Designing a minibinder for human intraflagellar transport protein 25 homolog

Target sequence: MRKIDLCLSSEGSEVILATSSDEKHPPENIIDGNPETFWTTTGMFPQEFIICFHKHVRIERLVIQSYFVQTLKIEKSTSKEPVDFEQWIEKDLVHTEGQLQNEEIVAHDGSATYLRFIIVSAFDHFASVHSVSAEGTVVSNLSS

Starting binder: MSEELKELFEEYKRSFRRFYKELKRIARRRRGEEDGEEDEERDDREFQEFWKSIDKEELIRQMREELERQQ

This is the structural model for those sequences.
Amino acid sequence: MRKIDLCLSSEGSEVILATSSDEKHPPENIIDGNPETFWTTTGMFPQEFIICFHKHVRIERLVIQSYFVQTLKIEKSTSKEPVDFEQWIEKDLVHTEGQLQNEEIVAHDGSATYLRFIIVSAFDHFASVHSVSAEGTVVSNLSS
Amino acid sequence: MSEELKELFEEYKRSFRRFYKELKRIARRRRGEEDGEEDEERDDREFQEFWKSIDKEELIRQMREELERQQ
Repeated sequence: MRKIDLCLSSEGSEVILATSSDEKHPPENIIDGNPETFWTTTGMFPQEFIICFHKHVRIERLVIQSYFVQTLKIEKSTSKEPVDFEQWIEKDLVHTEGQLQNEEIVAHDGSATYLRFIIVSAFDHFASVHSVSAEGTVVSNLSS
Repeated sequence: MSEELKELFEEYKRSFRRFYKELKRIARRRRGEEDGEEDEERDDREFQEFWKSIDKEELIRQMREELERQQ
């Protein structure tokens, strides 16, 4: 069975919270599958967003495309509501002048209903997230 | 507004302008396009519209809190 990008809005996922918002660069751009769009921070760090899969998933690999993100923490929850987040991954990303960051993470223990991304710091006063993708499988759908 | 806060605000605006325009240049480069004078002018107009939409009162409040924390 081919693994899918669990984060895509076309697969039913949603960004349910973001601490920065702008009409031209909204948080939905993180999961729209369009490499030309991005979400940008509009305030001081830390900044965060939460992706809801609306189903139970098993994540095997994450790919994050961003700019100026320095320290990134990822928490996850398997609850029906966006609560009880547990620390899962912490990465210090690298910045190369003129290039977007592309961080691939092999995920272990990737059971989740929600992912919470916390941008703790950045290489400048602002940062952007262009995509988050999660390769894996659907384990079960939430309540129907 | 204090001179320290005013300087920090202008620093943030300059930083965001640089950041925004660089992202647009990166996008064009990835599409195999070159930067032209019209592209730079459009990017700057788009930045100015975006900057108008930011809740500056909230940003200034956060900056004031940060300056106080550092003292």

All structures and effects on binding described here are computed predictions, plausible but not measured.

1. What do I26L and F50R do to the starting binder, the first baseline? Result: Predicted affinity is about the same, so the baseline stays. In binder helix 1, Leu26 still rests against target Tyr67 and Gly98 but loses Leu100. In helix 2, Phe50 lay against target Asp22 and Thr42, whereas Arg50 forms a salt bridge with that aspartate and touches target Lys24. The new charge pairing may simply offset the lost packing.

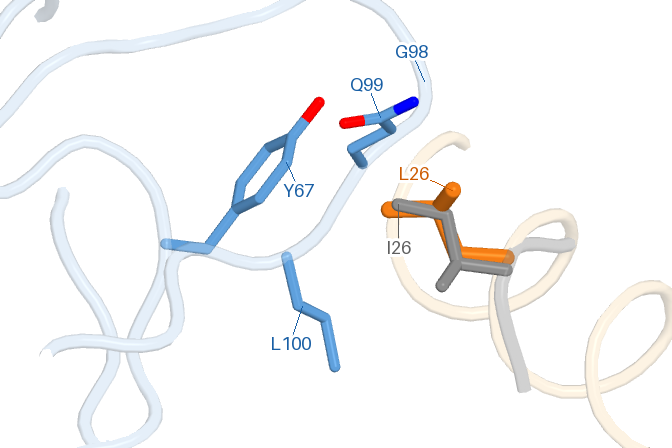
I26L beside target Tyr67, Gly98 and Leu100, with the old side chain gray, the new one orange and target residues blue. These views use one predicted model apiece and draw its polar contacts as dashes; the description keeps to bonds found in a majority of the models.

2. How does the binder fare with S15T, F16V, F19I and M63W? Result: Predicted affinity is far lower, and the changes are dropped. In the baseline, binder Ser15 hydrogen-bonds to target Asp124, Phe16 meets target Phe126, Phe19 lies among target Tyr67, Phe68 and Phe126, and Met63 touches target Met44. The candidate cannot be placed reliably on the target. Three new beta-branched residues may strain helix 1, but no single change can be blamed.

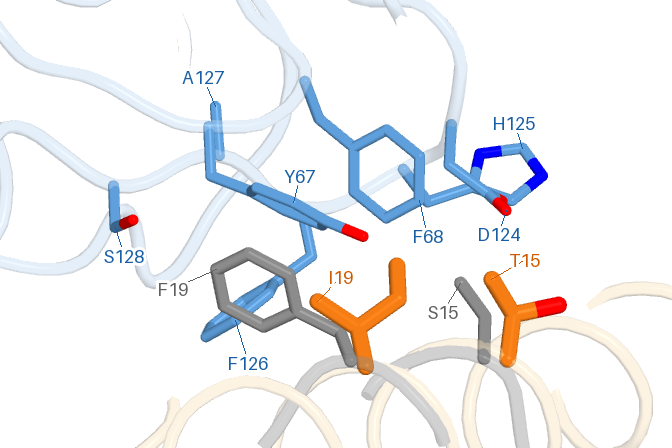
F19I and S15T with target Tyr67, Phe68, Asp124, His125 and Phe126.

3. What follows from R18Y and F50T? Result: Predicted affinity is higher, and this candidate becomes the baseline. Binder position 18 gives up a salt bridge to target Asp124, its tyrosine only grazing target Phe68 and Glu97. The smaller Thr50 keeps target Asp22 but loses Thr42, while binder Phe19 gains target Thr40. These contacts do not readily explain the improvement.

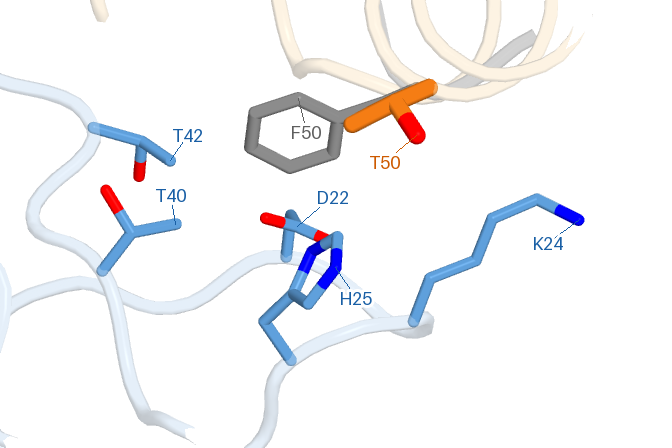
F50T with target Asp22, Lys24 and Thr42.

4. What happens with Y12P, F19M, L23H and R31H? Result: The candidate has far lower predicted affinity and is set aside. No dependable binding arrangement emerges. Binder Tyr12 had covered target Met44, His125 and Phe126, Phe19 and Leu23 had sat against the target's aromatic rings, and Arg31 had paired with target Glu36. Proline tends to break helices and histidine is more polar than leucine, so either could contribute.

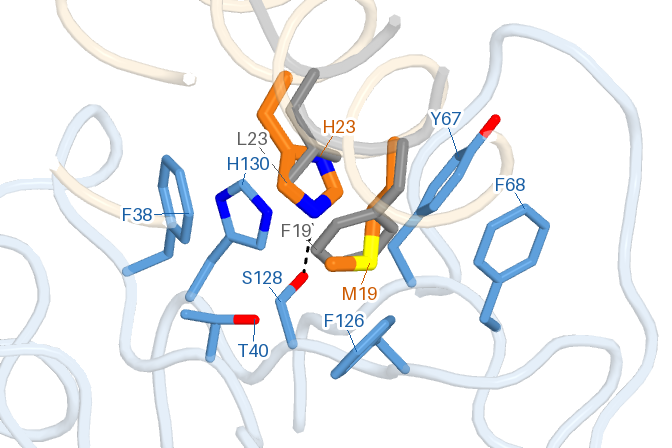
F19M and L23H with target Phe38, Tyr67, Phe126 and His130.

5. Do S53T and E66Y alter the prediction? Result: Predicted affinity is essentially unchanged, and the baseline stands. Binder Thr53 reaches target Glu23, where serine had no stable partner, and Tyr66 in helix 3 leans on target Met44 as glutamate did. Elsewhere, gains at binder Leu8 and Tyr12 come with losses at Phe19, perhaps cancelling out.

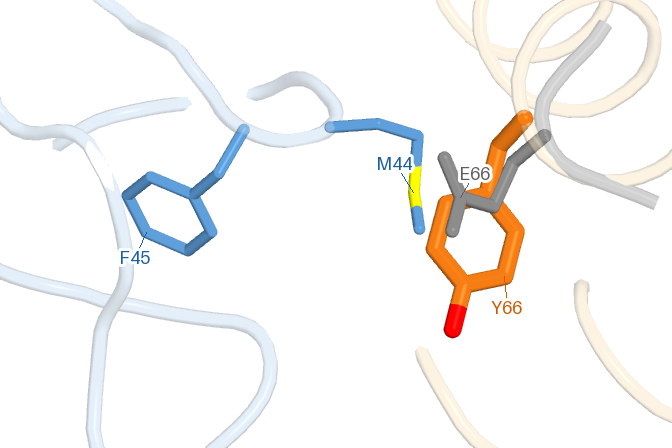
E66Y with target Met44 and Phe45.

6. What comes of F16Y, R29K and T50A? Result: Predicted affinity is lower, so the candidate is not kept. The binder docks differently, with Tyr16 only brushing target Thr19 and Glu48, whereas Phe16 lay on target Phe126. Binder Lys29 loses arginine's hydrogen bond to the target Gly98 backbone, and Ala50 loses target Asp22. The added hydroxyl may suit the Phe126 surface poorly, though its effect is not isolated.

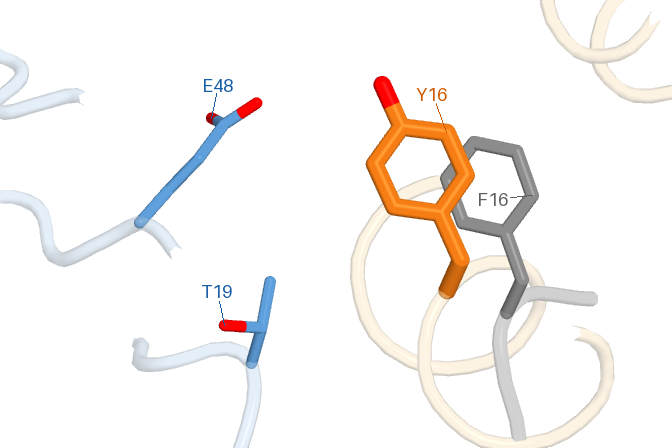
F16Y with target Thr19 and Glu48, the old binder superimposed on the new pose.

7. How do L8T, F19H, E22T and I26Y play out? Result: They give far lower predicted affinity and are discarded. Binder Leu8 was only a marginal contact, but Phe19, Glu22 and Ile26 all pressed on target Tyr67. The candidate's position on the target is too uncertain to read. A polar ring at 19 and a bulky one at 26 could both disturb the packing around that tyrosine.

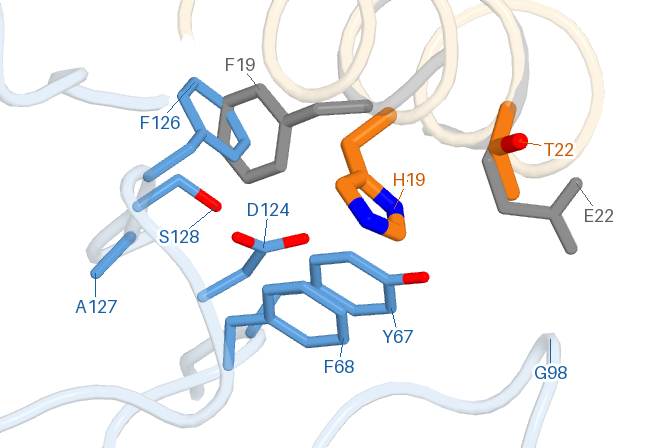
F19H and E22T with target Tyr67, Phe68 and Phe126.

8. What is the effect of F19L, L23V and A27L? Result: Predicted affinity is far higher, and all three enter the baseline. Binder Leu19 retains target Tyr67, Phe126 and Ala127, and Val23 retains target Phe38, Tyr67 and His130. Where Ala27 hardly reached target Glu36, Leu27 lies against both Glu36 and Phe38. Binder Tyr12 also switches its hydrogen bond from the target Gly43 backbone to His125. Smaller hydrophobic residues at 19 and 23 may seat the helix better while Leu27 extends its nonpolar face, but the credit belongs to the set.

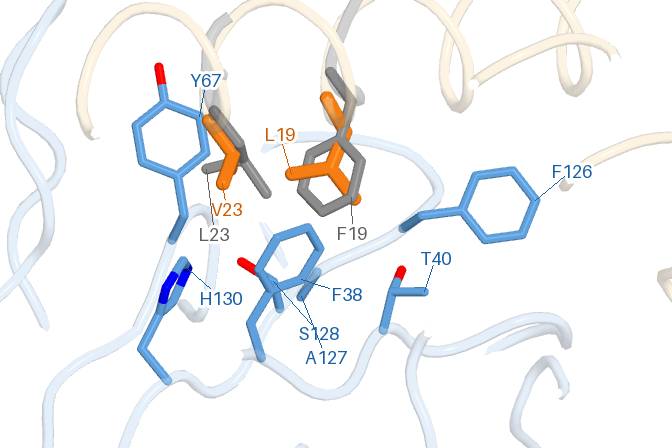
F19L and L23V with target Phe38, Tyr67, Phe126 and His130.

9. Where do E22D and S53T lead? Result: Predicted affinity stays level, and the baseline is retained. Binder Asp22 keeps its contact with target Tyr67 and adds a hydrogen bond to it. Binder position 53 goes from a faint contact to no consistent one. Binder Phe16, Tyr18 and Tyr20 each lose some packing, which may offset the new bond.

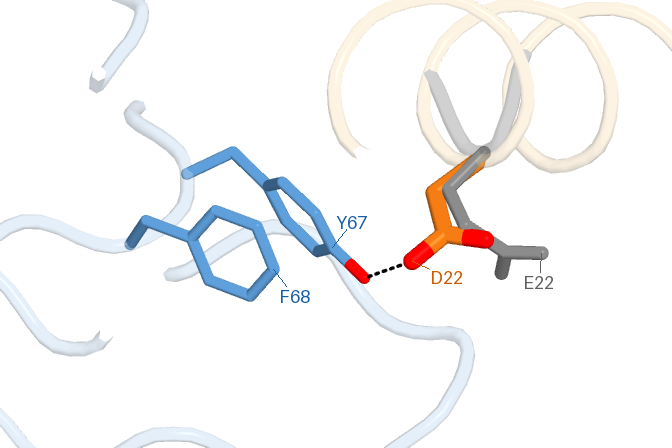
E22D with target Tyr67 and Phe68.

10. What about V23L, G36D, T50A and S53G? Result: Predicted affinity comes out far lower, and the baseline holds. Binder Leu23 keeps valine's partners and adds target Phe126, but binder Glu11 and Tyr12 lose their hydrogen bonds to target His125. Binder loop position 36 has no lasting contact either way, and Ala50 and Gly53 only skim the target. The longer leucine may shift helix 1, or glycine may loosen helix 2.

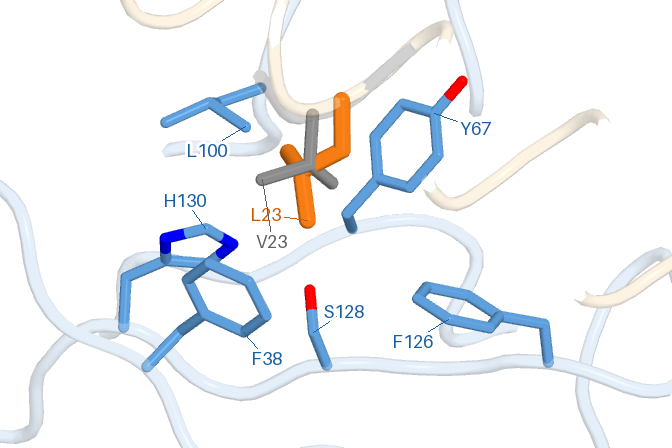
V23L with target Phe38, Tyr67, Phe126 and His130.

11. How does the binder respond to F16Q, R31K, E49D and Q62M? Result: Far lower predicted affinity rules this candidate out. Binder Gln16 keeps target Phe126 but loses Thr40, and Lys31 preserves the salt bridge to target Glu36. The shorter Asp49 loses a salt bridge to target Lys24, and Met62 cannot make glutamine's hydrogen bond to the target Met44 backbone. These lost bonds, along with a polar amide against an aromatic ring, are plausible causes.

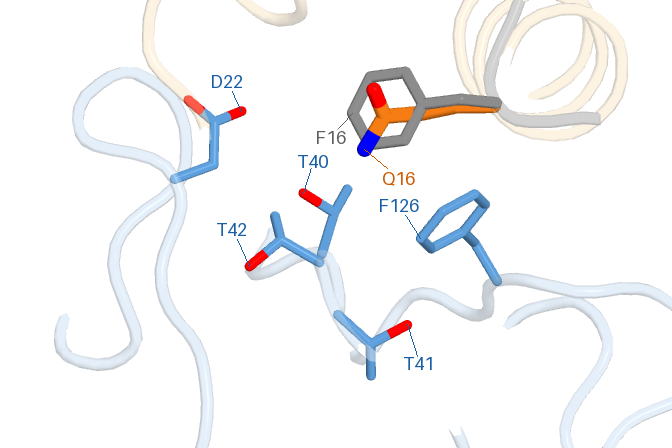
F16Q with target Thr40, Thr42 and Phe126.

12. What do Y20M, T50A and E66Y bring? Result: There is little difference in predicted affinity, and the baseline remains. Binder Met20 keeps target His25 and trades Phe38 for Phe126, Ala50 touches target Lys24 as well as Asp22, and Tyr66 stays on target Met44. The hydrogen bonds to target His125 vanish here too, so their loss alone probably does not explain candidate 10.

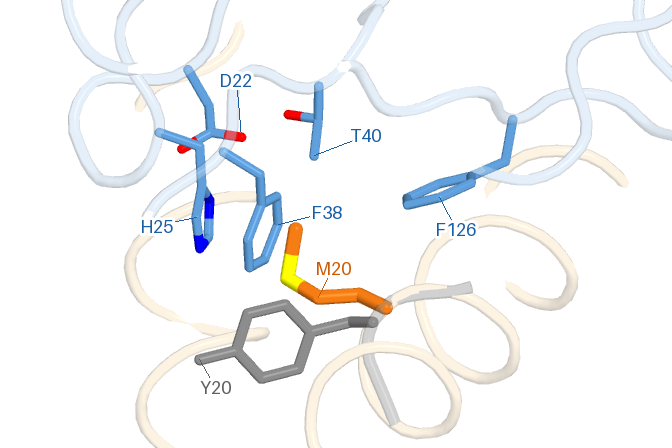
Y20M with target His25, Phe38 and Phe126.

13. How do E22D, T50A, S53T and M63I work out together? Result: Predicted affinity is slightly higher, making this the baseline. Binder Asp22 again hydrogen-bonds to target Tyr67. Binder position 50 moves from target Asp22 to Lys24, and Thr53 now rests on target Glu23 and bonds to its backbone. Binder Ile63, like methionine, scarcely meets target Met44. The new bonds may help, though E22D and S53T as a pair were neutral, suggesting that context matters.

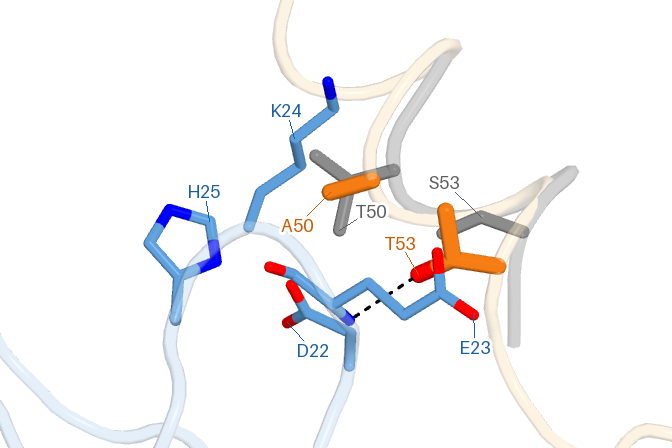
T50A and S53T with target Asp22, Glu23, Lys24 and His25.

14. What happens on making S15G, Y18R and V23I? Result: Predicted affinity is much the same, and the changes are not adopted. Binder Gly15 loses serine's hydrogen bond to target Asp124, while Arg18 leaves target Phe68 to form a salt bridge with that aspartate, possibly compensating. Binder Ile23 keeps target Phe38 and His130 but loses Tyr67.

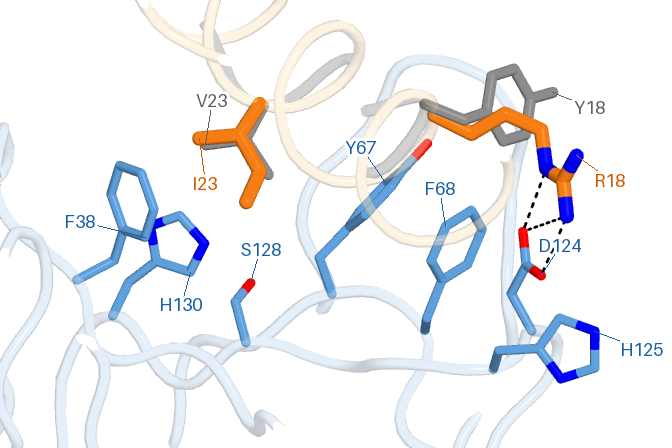
V23I and Y18R with target Phe38, Tyr67, Phe68, Asp124 and His130.

The best design is candidate 13, with far higher predicted affinity than the start and a confidently modelled interface. It carries R18Y, F19L, E22D, L23V, A27L, F50A, S53T and M63I.

Final binder: MSEELKELFEEYKRSFRYLYKDVKRILRRRRGEEDGEEDEERDDREFQEAWKTIDKEELIRQIREELERQQ

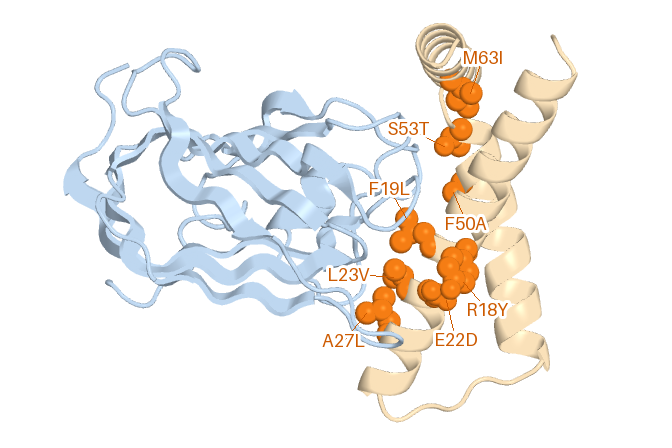
The final complex, with the target pale blue, the binder pale orange and side chains that differ from the start as orange spheres.

The predictions favor a hydrophobic face on binder helix 1, laid across target Phe38, Tyr67, Phe68 and Phe126. The preferred combination is leucine at 19, compact valine at 23 and leucine at 27, supported by binder Tyr12, Phe16 and Ile26. Fit seems to matter more than bulk, and isoleucine at 23 appears tolerated.

Around this core, the favored design has polar partners: binder Ser15 for target Asp124, binder Asp22 for target Tyr67, binder Arg31 for target Glu36, and binder Thr53 and Gln62 for the backbones of target Glu23 and Met44, respectively. Binder positions 18, 50 and 66 accept varied side chains, and an added salt bridge does not necessarily raise predicted affinity.

The predictions disfavor candidates that replace binder Phe16, put histidine at 19 or 23, or introduce proline into helix 1. Each of these came with other changes, so they are cautions rather than isolated effects.